# Side-chain swaps in a minibinder against A-type ATP synthase subunit F

The target was A-type ATP synthase subunit F from Methanococcus aeolicus.

Target sequence: MKIAVVGDLDMTMGFRLAGLEDVYEVKNAEDALNTIRELDNRADIGLIITTERLGEEIRDSISNLKKFIVEIPDKNGAIVREHDPVKTLVRKAVGVELK

Starting binder sequence: SPTRAEQIEIYKEKIEELKGFIDIEEKELAKVEAGKKSALSKLAIKALKASIAVFRRGLKELQGVLGELQ

Co-folded model of the target and the binder:
């Protein structure tokens, strides 16, 4: 299982220089969603890392995808959001609402 | 709806899966940390550490639920 990164230039460049193969620079939320959907269908990808800002824009579209998606702060810092990344990870892991 | 016994097995399997992803991410982090240091490698390190932290918190959540089911 491999890690894929979907993000802006600065995020993707850091991972690419570190030797990660599955690194995708995207320009906007629509591009990110299309890329993430493609990655969700790849058997060799187990984890998708993207940004909090992109994740918030496409939240409803990615909530039911199969792969684990982790959203991290970009260079502009963390954002305040109602999304709970731990609860979302747990719900995706077990396939049912915990509560 | 799964039975209690089925829920226990689901949680056990997913706990092991999350441990596996933490292991994969920690191995990637070790590779980045062993390589050439730069401002860009520091961004990748920070990102991997943030992801691992989310997975570790999720793992603890699942382990807590499993403990309540047992």
């Amino acid at each position: 299982m491999k890690i894929a990164v979907v993000g802006d230039l600065d995020m993707t460049m850091g991972f690419r220089l570190a030797g990660l193969e599955d690194v995708y620079e995207v320009k906007n939320a629509e591009d990110a969603l299309n890329t993430i959907r493609e990655l969700d269908n790849r058997a060799d990808i187990g984890l998708i890392i993207t940004t909090e800002r992109l994740g918030e824009e496409i939240r409803d579209s990615i909530s039911n995808l199969k792969k684990f998606i982790v959203e991290i702060p970009d260079k502009n810092g963390a954002i305040v959001r109602e999304h709970d990344p731990v609860k979302t990870l747990v719900r995706k892991a077990v396939g049912v609402e915990l509560k | 709806s799964p039975t209690r016994a089925e829920q226990i097995e689901i949680y056990k399997e997913k706990i092991e899966e999350l441990k596996g992803f933490i292991d994969i991410e920690e191995k990637e982090l070790a590779k980045v940390e062993a390589g050439k240091k730069s401002a860009l490698s520091k961004l990748a390190i920070k990102a991997l550490k943030a992801s691992i932290a989310v997975f570790r918190r999720g793992l603890k959540e699942l382990q807590g639920v499993l403990g309540e089911l047992q």

All structures and outcomes here were predicted by a model, and none was measured in an experiment.

## 1. Ala50 to Trp and Val54 to Trp

Swapping both Ala50 and Val54 to Trp in the binder's second helix was predicted to impair binding. Ala50 had touched target Ile72, and Val54 target Pro85, but the variant could not be placed reliably. Two indole rings may have been too bulky for this face. The starting design remained the running best.

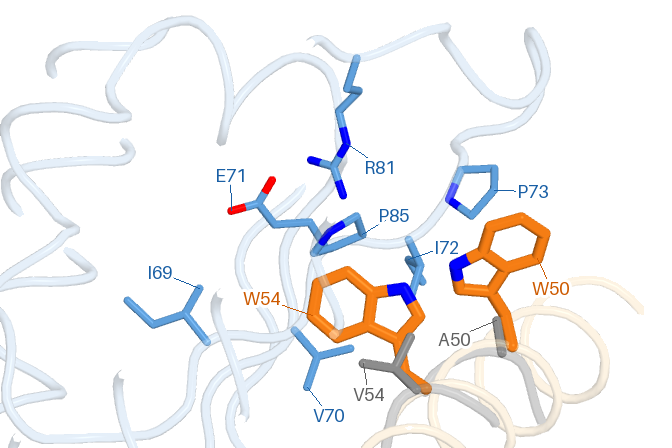
Ala50 to Trp and Val54 to Trp near target Ile72 and Pro85, with old side chains gray, new ones orange and target residues blue. The close-ups each come from a single predicted structure, whose polar contacts are dashed; the text counts only contacts that most of the models share.

## 2. Gly58 to Val and Glu61 to Leu

With Gly58 to Val and Glu61 to Leu in the second helix, the design was predicted to bind worse. Val58 reached target Val86, Leu89 and Val90, which glycine had only grazed, while Leu61 largely lost the glutamate's contact with target Val90. Binder Ala44, Ser51 and Val54 also lost contacts, suggesting that the helix had shifted.

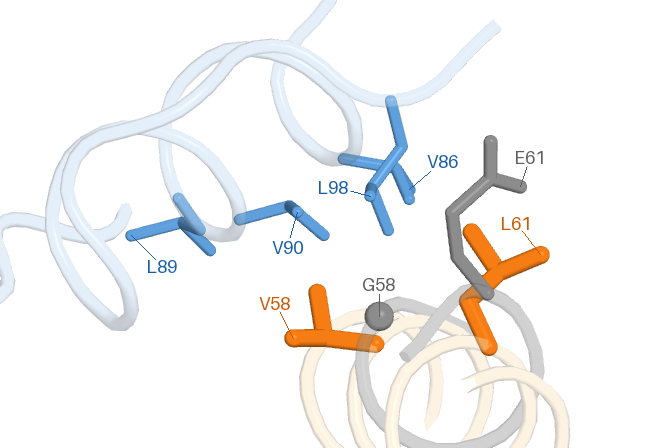
Gly58 to Val and Glu61 to Leu beside target Val86, Leu89 and Val90.

## 3. Ala44 to Leu and Ala47 to Tyr

Ala44 to Leu and Ala47 to Tyr made binding less likely, by the model. Both second-helix alanines had rested against target Phe15, with Ala47 also meeting target Ile72. The variant had no dependable docking arrangement. Crowding was a plausible cause, though neither swap could be blamed individually.

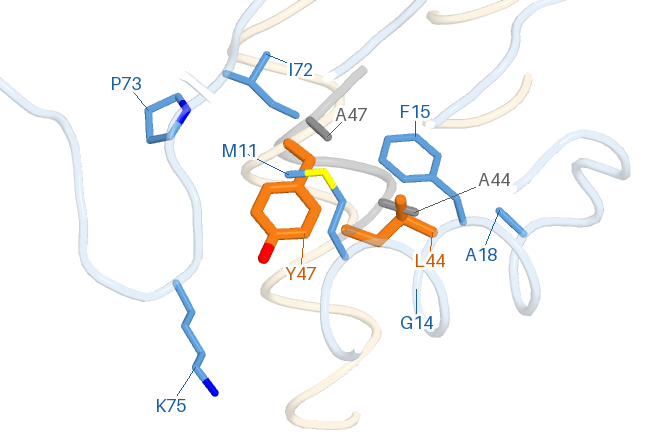
Ala44 to Leu and Ala47 to Tyr near target Gly14, Phe15 and Ile72.

## 4. Ala44 to Met

On its own, Ala44 to Met was predicted to impair binding. Methionine kept the contact with target Phe15 and added Gly14, but binder Leu40 came away from target Met13 and Leu17, and binder Val32 from target Ala18. A long side chain here probably propped the neighboring part of the binder off the target helix.

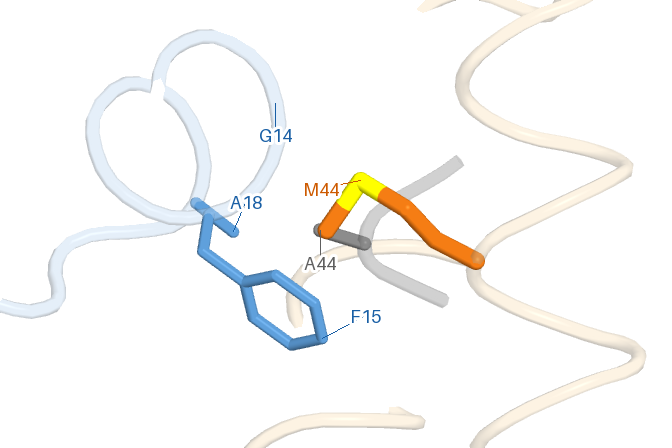
Ala44 to Met against target Gly14, Phe15 and Ala18.

## 5. Phe21 to Tyr and Ser51 to Leu

The model rated a design carrying Phe21 to Tyr and Ser51 to Leu as less likely to bind. Phe21, in the first helix, had lain against target Gly46, Leu47 and Phe68, and Ser51, in the second, against target Val70. The new complex was too uncertain to assign contacts, so a buried hydroxyl or a crowded leucine remained only possible explanations.

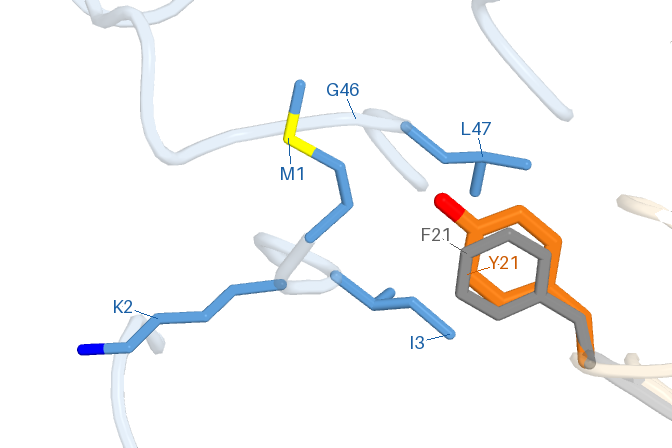
Phe21 to Tyr near target Ile3, Gly46 and Leu47, with the old binder superimposed on the new pose.

## 6. Leu48 to Ile

Predicted binding worsened when Leu48 was swapped to Ile. Either side chain touched target Phe15, but binder Leu43 lost target Asp10 and binder Ala50 lost target Ile72. Isoleucine branches closer to the backbone, which may have changed how this stretch of the second helix was seated.

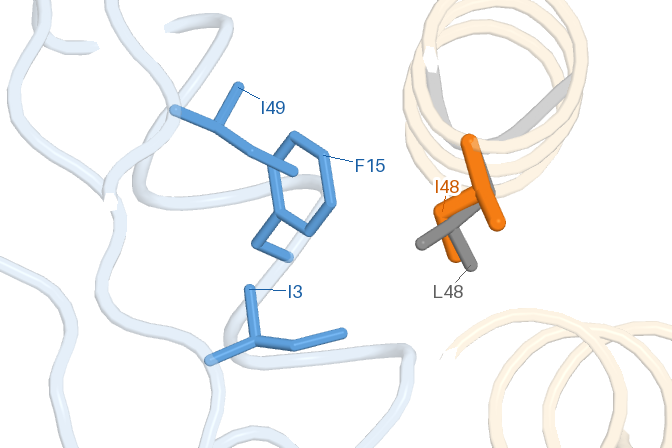
Leu48 to Ile among target Ile3, Phe15 and Ile49.

## 7. Ile24 to Phe

Ile24 to Phe, in the first helix, left predicted binding about the same. The ring retained the contact with target Ile3 and extended to Met1 and Lys2. Packing at a chain end may have been worth little, or may have been offset by contacts lost at binder Leu43, Ala50 and Glu61.

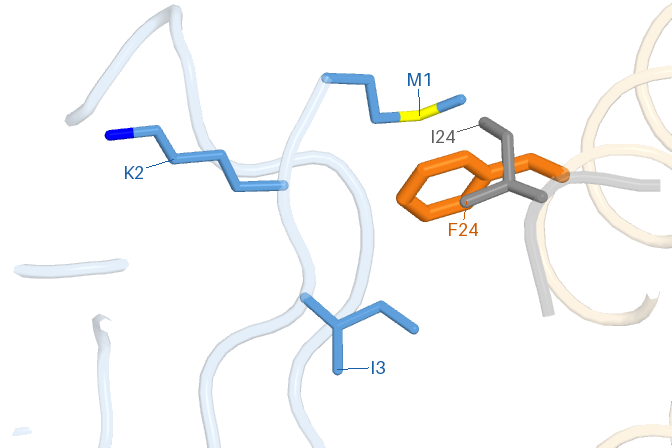
Ile24 to Phe beside target Met1, Lys2 and Ile3.

## 8. Ile24 to Asn and Leu43 to Tyr

Pairing Ile24 to Asn with Leu43 to Tyr made no clear difference to predicted binding. Position 24 moved from target Ile3 to Met1. Tyr43 kept the leucine's contact with target Asp10, added Met11 and Ile72, and hydrogen-bonded to the backbone of target Pro73. These gains may have balanced the loss of hydrophobic packing at position 24.

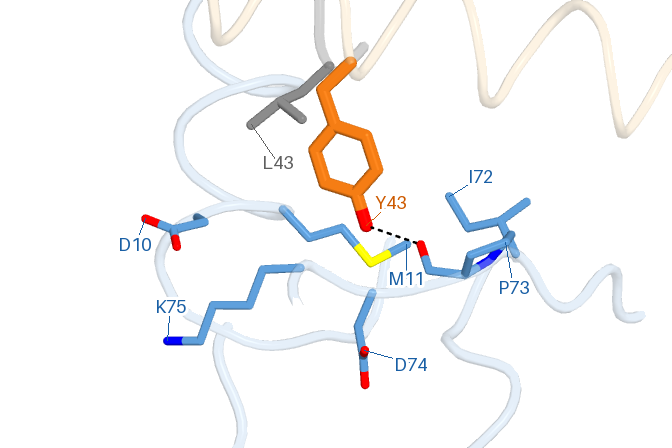
Leu43 to Tyr near target Asp10, Met11, Ile72 and Pro73.

## 9. Leu40 to Met and Ala44 to Ile

Leu40 to Met together with Ala44 to Ile was predicted to impair binding. Position 40 left target Met13 and Leu17 for Asp10, while Ile44 touched target Gly14 as well as Phe15. As in trial 4, binder Val32 lost target Ala18, consistent with bulk at position 44 displacing its neighbors. The starting design was still the running best.

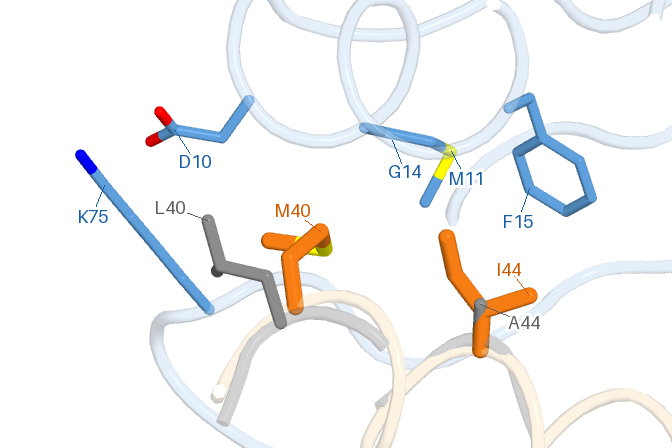
Leu40 to Met and Ala44 to Ile near target Asp10, Gly14 and Phe15, with the old binder superimposed on the new pose.

## 10. Phe55 to Leu

With Phe55 to Leu, in the second helix, the design was predicted to bind far better and became the running best. The ring had contacted target Leu47, Phe68, Val70 and Leu89, whereas leucine met only the strand residues Leu47 and Val70. Elsewhere, binder Arg57 formed a salt bridge with target Asp84, and binder Lys14 and Phe21 reached target Phe68 and Ile3, respectively.

The gain thus came with less contact at the swapped position. The rigid ring had probably acted as a wedge, and a smaller hydrophobic side chain let both helices settle.

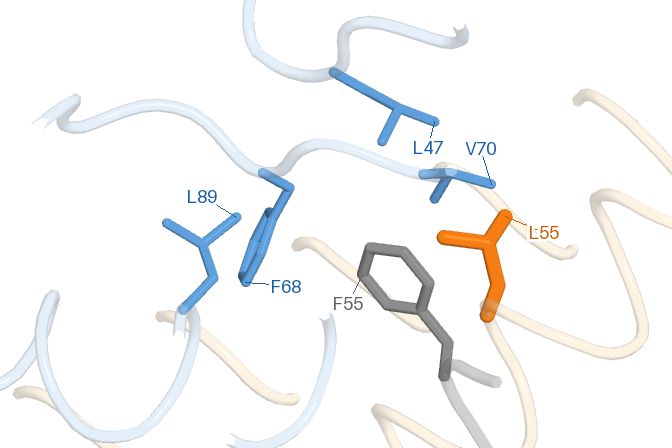
Phe55 to Leu among target Leu47, Phe68, Val70 and Leu89.

## 11. Glu25 to Leu and Glu28 to Arg

Two first-helix swaps, Glu25 to Leu and Glu28 to Arg, were predicted to improve binding slightly, and both were carried forward. Position 25 kept target Ile3 and added Ile49, while position 28 kept target Ala18 and added Leu20. Leucine and the long aliphatic stem of arginine plausibly suited this nonpolar patch better than carboxylates did, although their contributions were not separated.

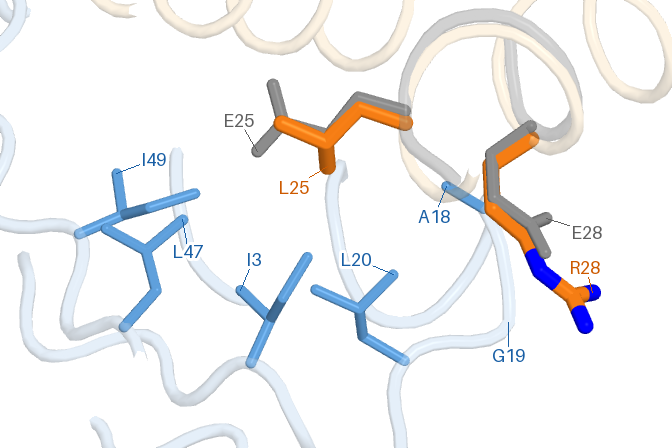
Glu25 to Leu and Glu28 to Arg near target Ile3, Ala18, Leu20 and Ile49.

## 12. Ile8 to Ala and Phe21 to Ala

After Ile8 to Ala and Phe21 to Ala, the model found binding about as likely as for the running best, and neither swap was kept. Position 8 had no consistent target contact in either form. Ala21 retained little of the ring's packing against target Met1, Ile3, Gly46 and Leu47. The ring appeared dispensable, perhaps because binder Tyr11, Ile24 and Arg28 gained contacts.

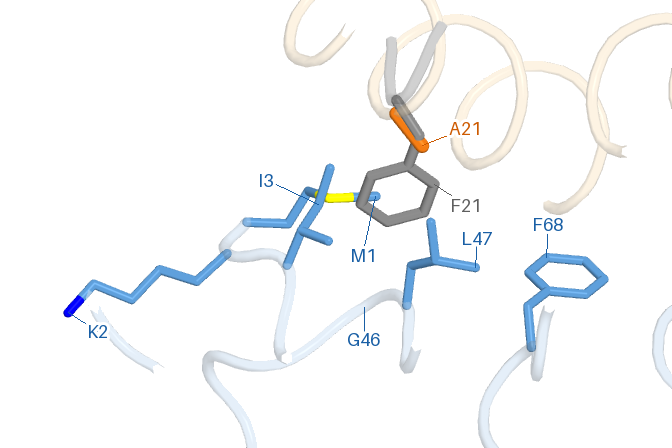
Phe21 to Ala beside target Met1, Ile3, Gly46 and Leu47.

## 13. Tyr11 to Trp and Ala50 to Ile

Tyr11 to Trp with Ala50 to Ile had little effect on predicted binding, so the running best stood. In the first helix, Trp11 kept the packing against target Val94, hydrogen-bonded to its backbone and reached target Leu98. Ile50 added target Pro73 to the existing Ile72 contact. The contacts did not explain why these additions brought no benefit.

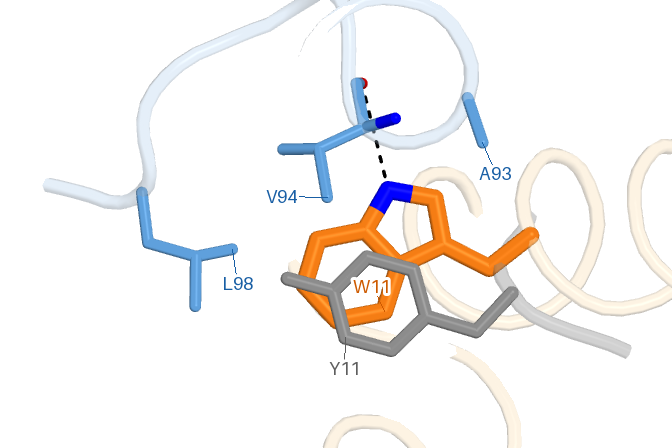
Tyr11 to Trp near target Ala93, Val94 and Leu98.

## 14. Leu40 to Val and Gly58 to Ile

Predicted binding held level with Leu40 to Val and Gly58 to Ile, and the pair was not retained. Valine preserved the contacts with target Met13 and Leu17, and Ile58 pressed against target Val86 and Leu89, which glycine had scarcely reached. Losses at binder Leu25, Arg28 and Leu62 may have canceled the added packing.

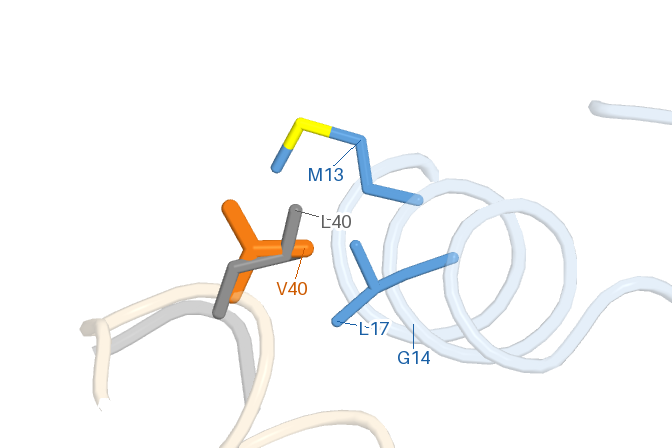
Leu40 to Val against target Met13, Gly14 and Leu17.

## 15. Tyr11 to Leu and Val32 to Met

A design with Tyr11 to Leu and Val32 to Met was predicted to bind about as well as the running best and did not replace it. Leu11 lost target Val94 and only brushed Ala93, while Met32 added target Leu17 to the contact with Ala18. Either these first-helix changes offset each other or neither mattered much.

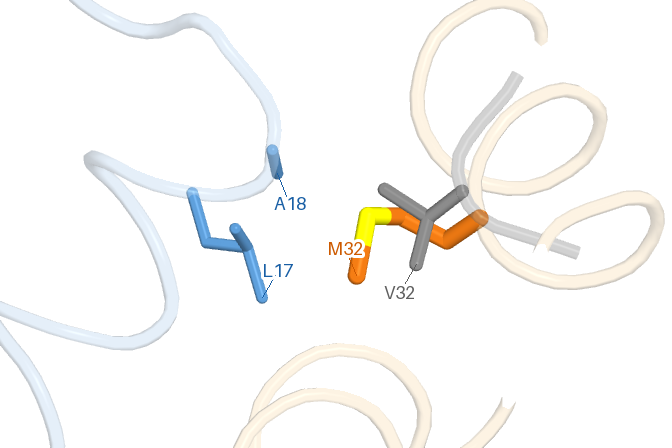
Val32 to Met beside target Leu17 and Ala18.

## 16. Tyr11 to Ala and Ala47 to Leu

Tyr11 to Ala and Ala47 to Leu made binding slightly more likely, by the model, and gave a new running best. Binder Ala47 had touched only target Phe15, whereas leucine also reached target Met11, Gly14 and Ile72. Ala11 still met target Val94, now joined by binder Gln7 and Ile10, and Gln7 hydrogen-bonded to the backbone of target Gly95. Leucine may have filled a hydrophobic hollow while alanine let the first helix approach, but neither swap was tested alone.

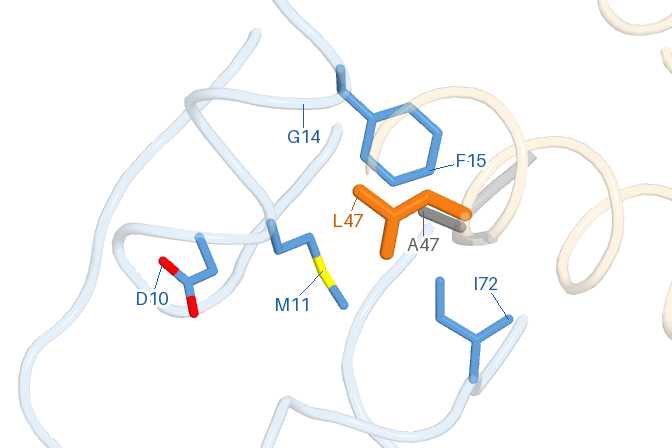
Ala47 to Leu among target Met11, Gly14, Phe15 and Ile72.

## 17. Val32 to Trp

Val32 to Trp was predicted to leave binding essentially unchanged and was not carried forward. Valine had touched target Leu17 and Ala18, but tryptophan met only Leu17. Binder Leu40 lost target Met13 and Leu17, while binder Arg28 gained target Leu20 and a hydrogen bond to the backbone of target Gly19. The large ring seemed merely to redistribute contacts.

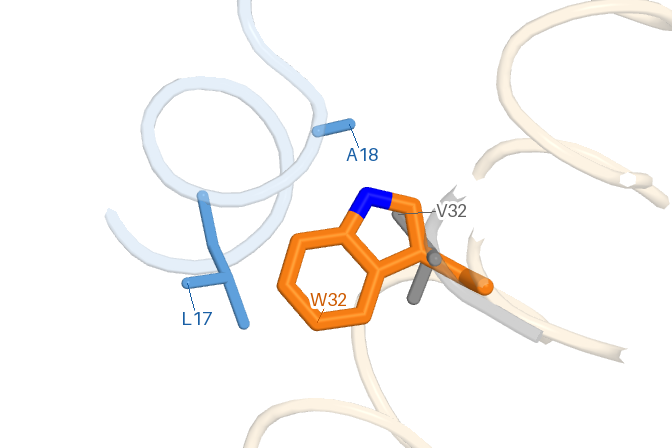
Val32 to Trp next to target Leu17 and Ala18.

## 18. Leu40 to Val and Gly58 to Ile

Applied to the updated running best, Leu40 to Val and Gly58 to Ile were again neutral for predicted binding and were not kept. Val40 held target Met13 and Leu17, and Ile58 replaced glycine's marginal contacts with packing against target Val86 and Leu89. Binder Leu47, Arg57 and Val65 lost contacts, again suggesting that filling this space had a cost elsewhere.

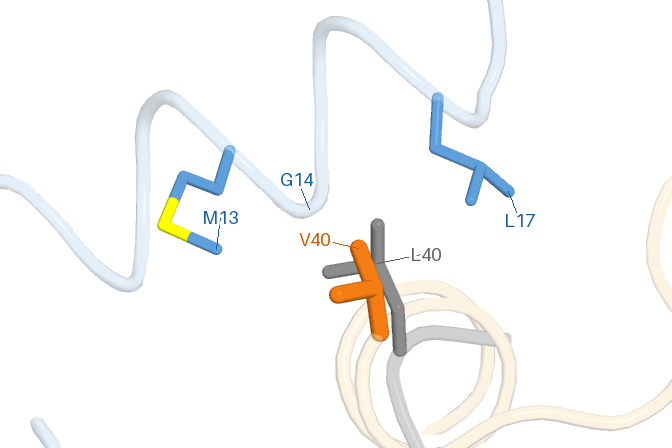
Leu40 to Val near target Met13, Gly14 and Leu17.

## 19. Leu18 to Glu and Val65 to Trp

The design bearing Leu18 to Glu and Val65 to Trp was predicted to bind worse. Glu18, in the first helix, still lay against target Phe68, putting a charge where leucine had offered a nonpolar surface. Trp65, late in the second helix, kept target Val94 and Val96 but lost Arg91, and binder Gln7 and Ala11 came away from target Val94. The charge, the bulk or both could have been responsible.

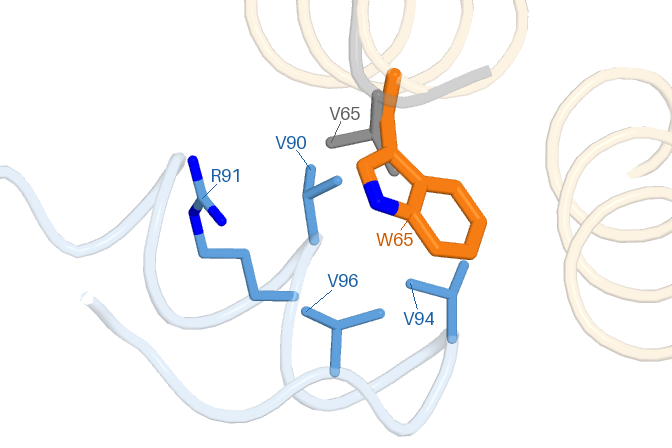
Val65 to Trp among target Val90, Arg91, Val94 and Val96.

## The overall best design

The best design came from trial 16 and was predicted to bind far better than the start, with a confidently modelled interface. It carried Tyr11 to Ala, Glu25 to Leu, Glu28 to Arg, Ala47 to Leu and Phe55 to Leu.

Final binder sequence: SPTRAEQIEIAKEKIEELKGFIDILEKRLAKVEAGKKSALSKLAIKLLKASIAVLRRGLKELQGVLGELQ

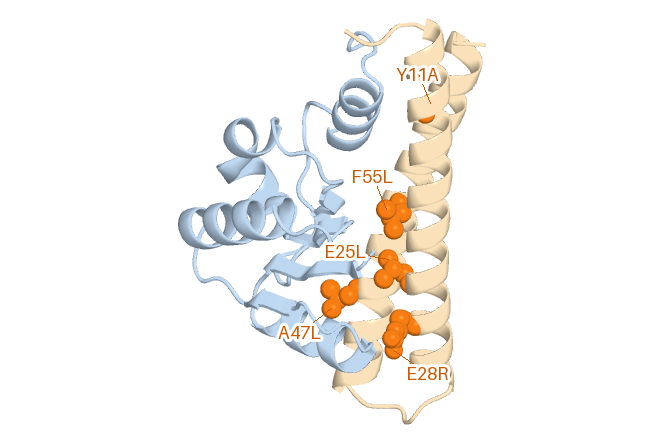
The whole final complex, with the target pale blue, the binder pale orange and side chains that differ from the start as orange spheres.

## What the target wants from a binder

The predictions favored a hydrophobic face built from medium-sized aliphatic side chains. The clearest preference was for leucine over phenylalanine at binder position 55, against target Leu47 and Val70. Smaller gains came from pairs: binder Leu25 with Arg28, near target Ile3 and Ala18, and binder Leu47, between target Phe15 and Ile72, with Ala11 on the other binder helix.

The favored design also kept binder Leu48 against target Phe15 and a small Ala44 against target Gly14. Binder Leu18 covered target Phe68 and binder Val65 met target Val94 and Val96, although these two were only tested together. Charged residues complemented the nonpolar face, with salt bridges from binder Arg57 to target Asp84 and from binder Glu61 and Glu68 to target Arg91, none of which was tested in isolation.

On the binder, the predictions disfavored isoleucine at 48 and every design that enlarged position 44. They also disfavored the pairs Trp50 with Trp54, Tyr21 with Leu51, Val58 with Leu61, and Glu18 with Trp65. Larger side chains at 11, 24, 32 and 58 brought no net gain. Overall, side chains that appeared to let both helices sit closely did more for predicted binding than those that simply added local contacts.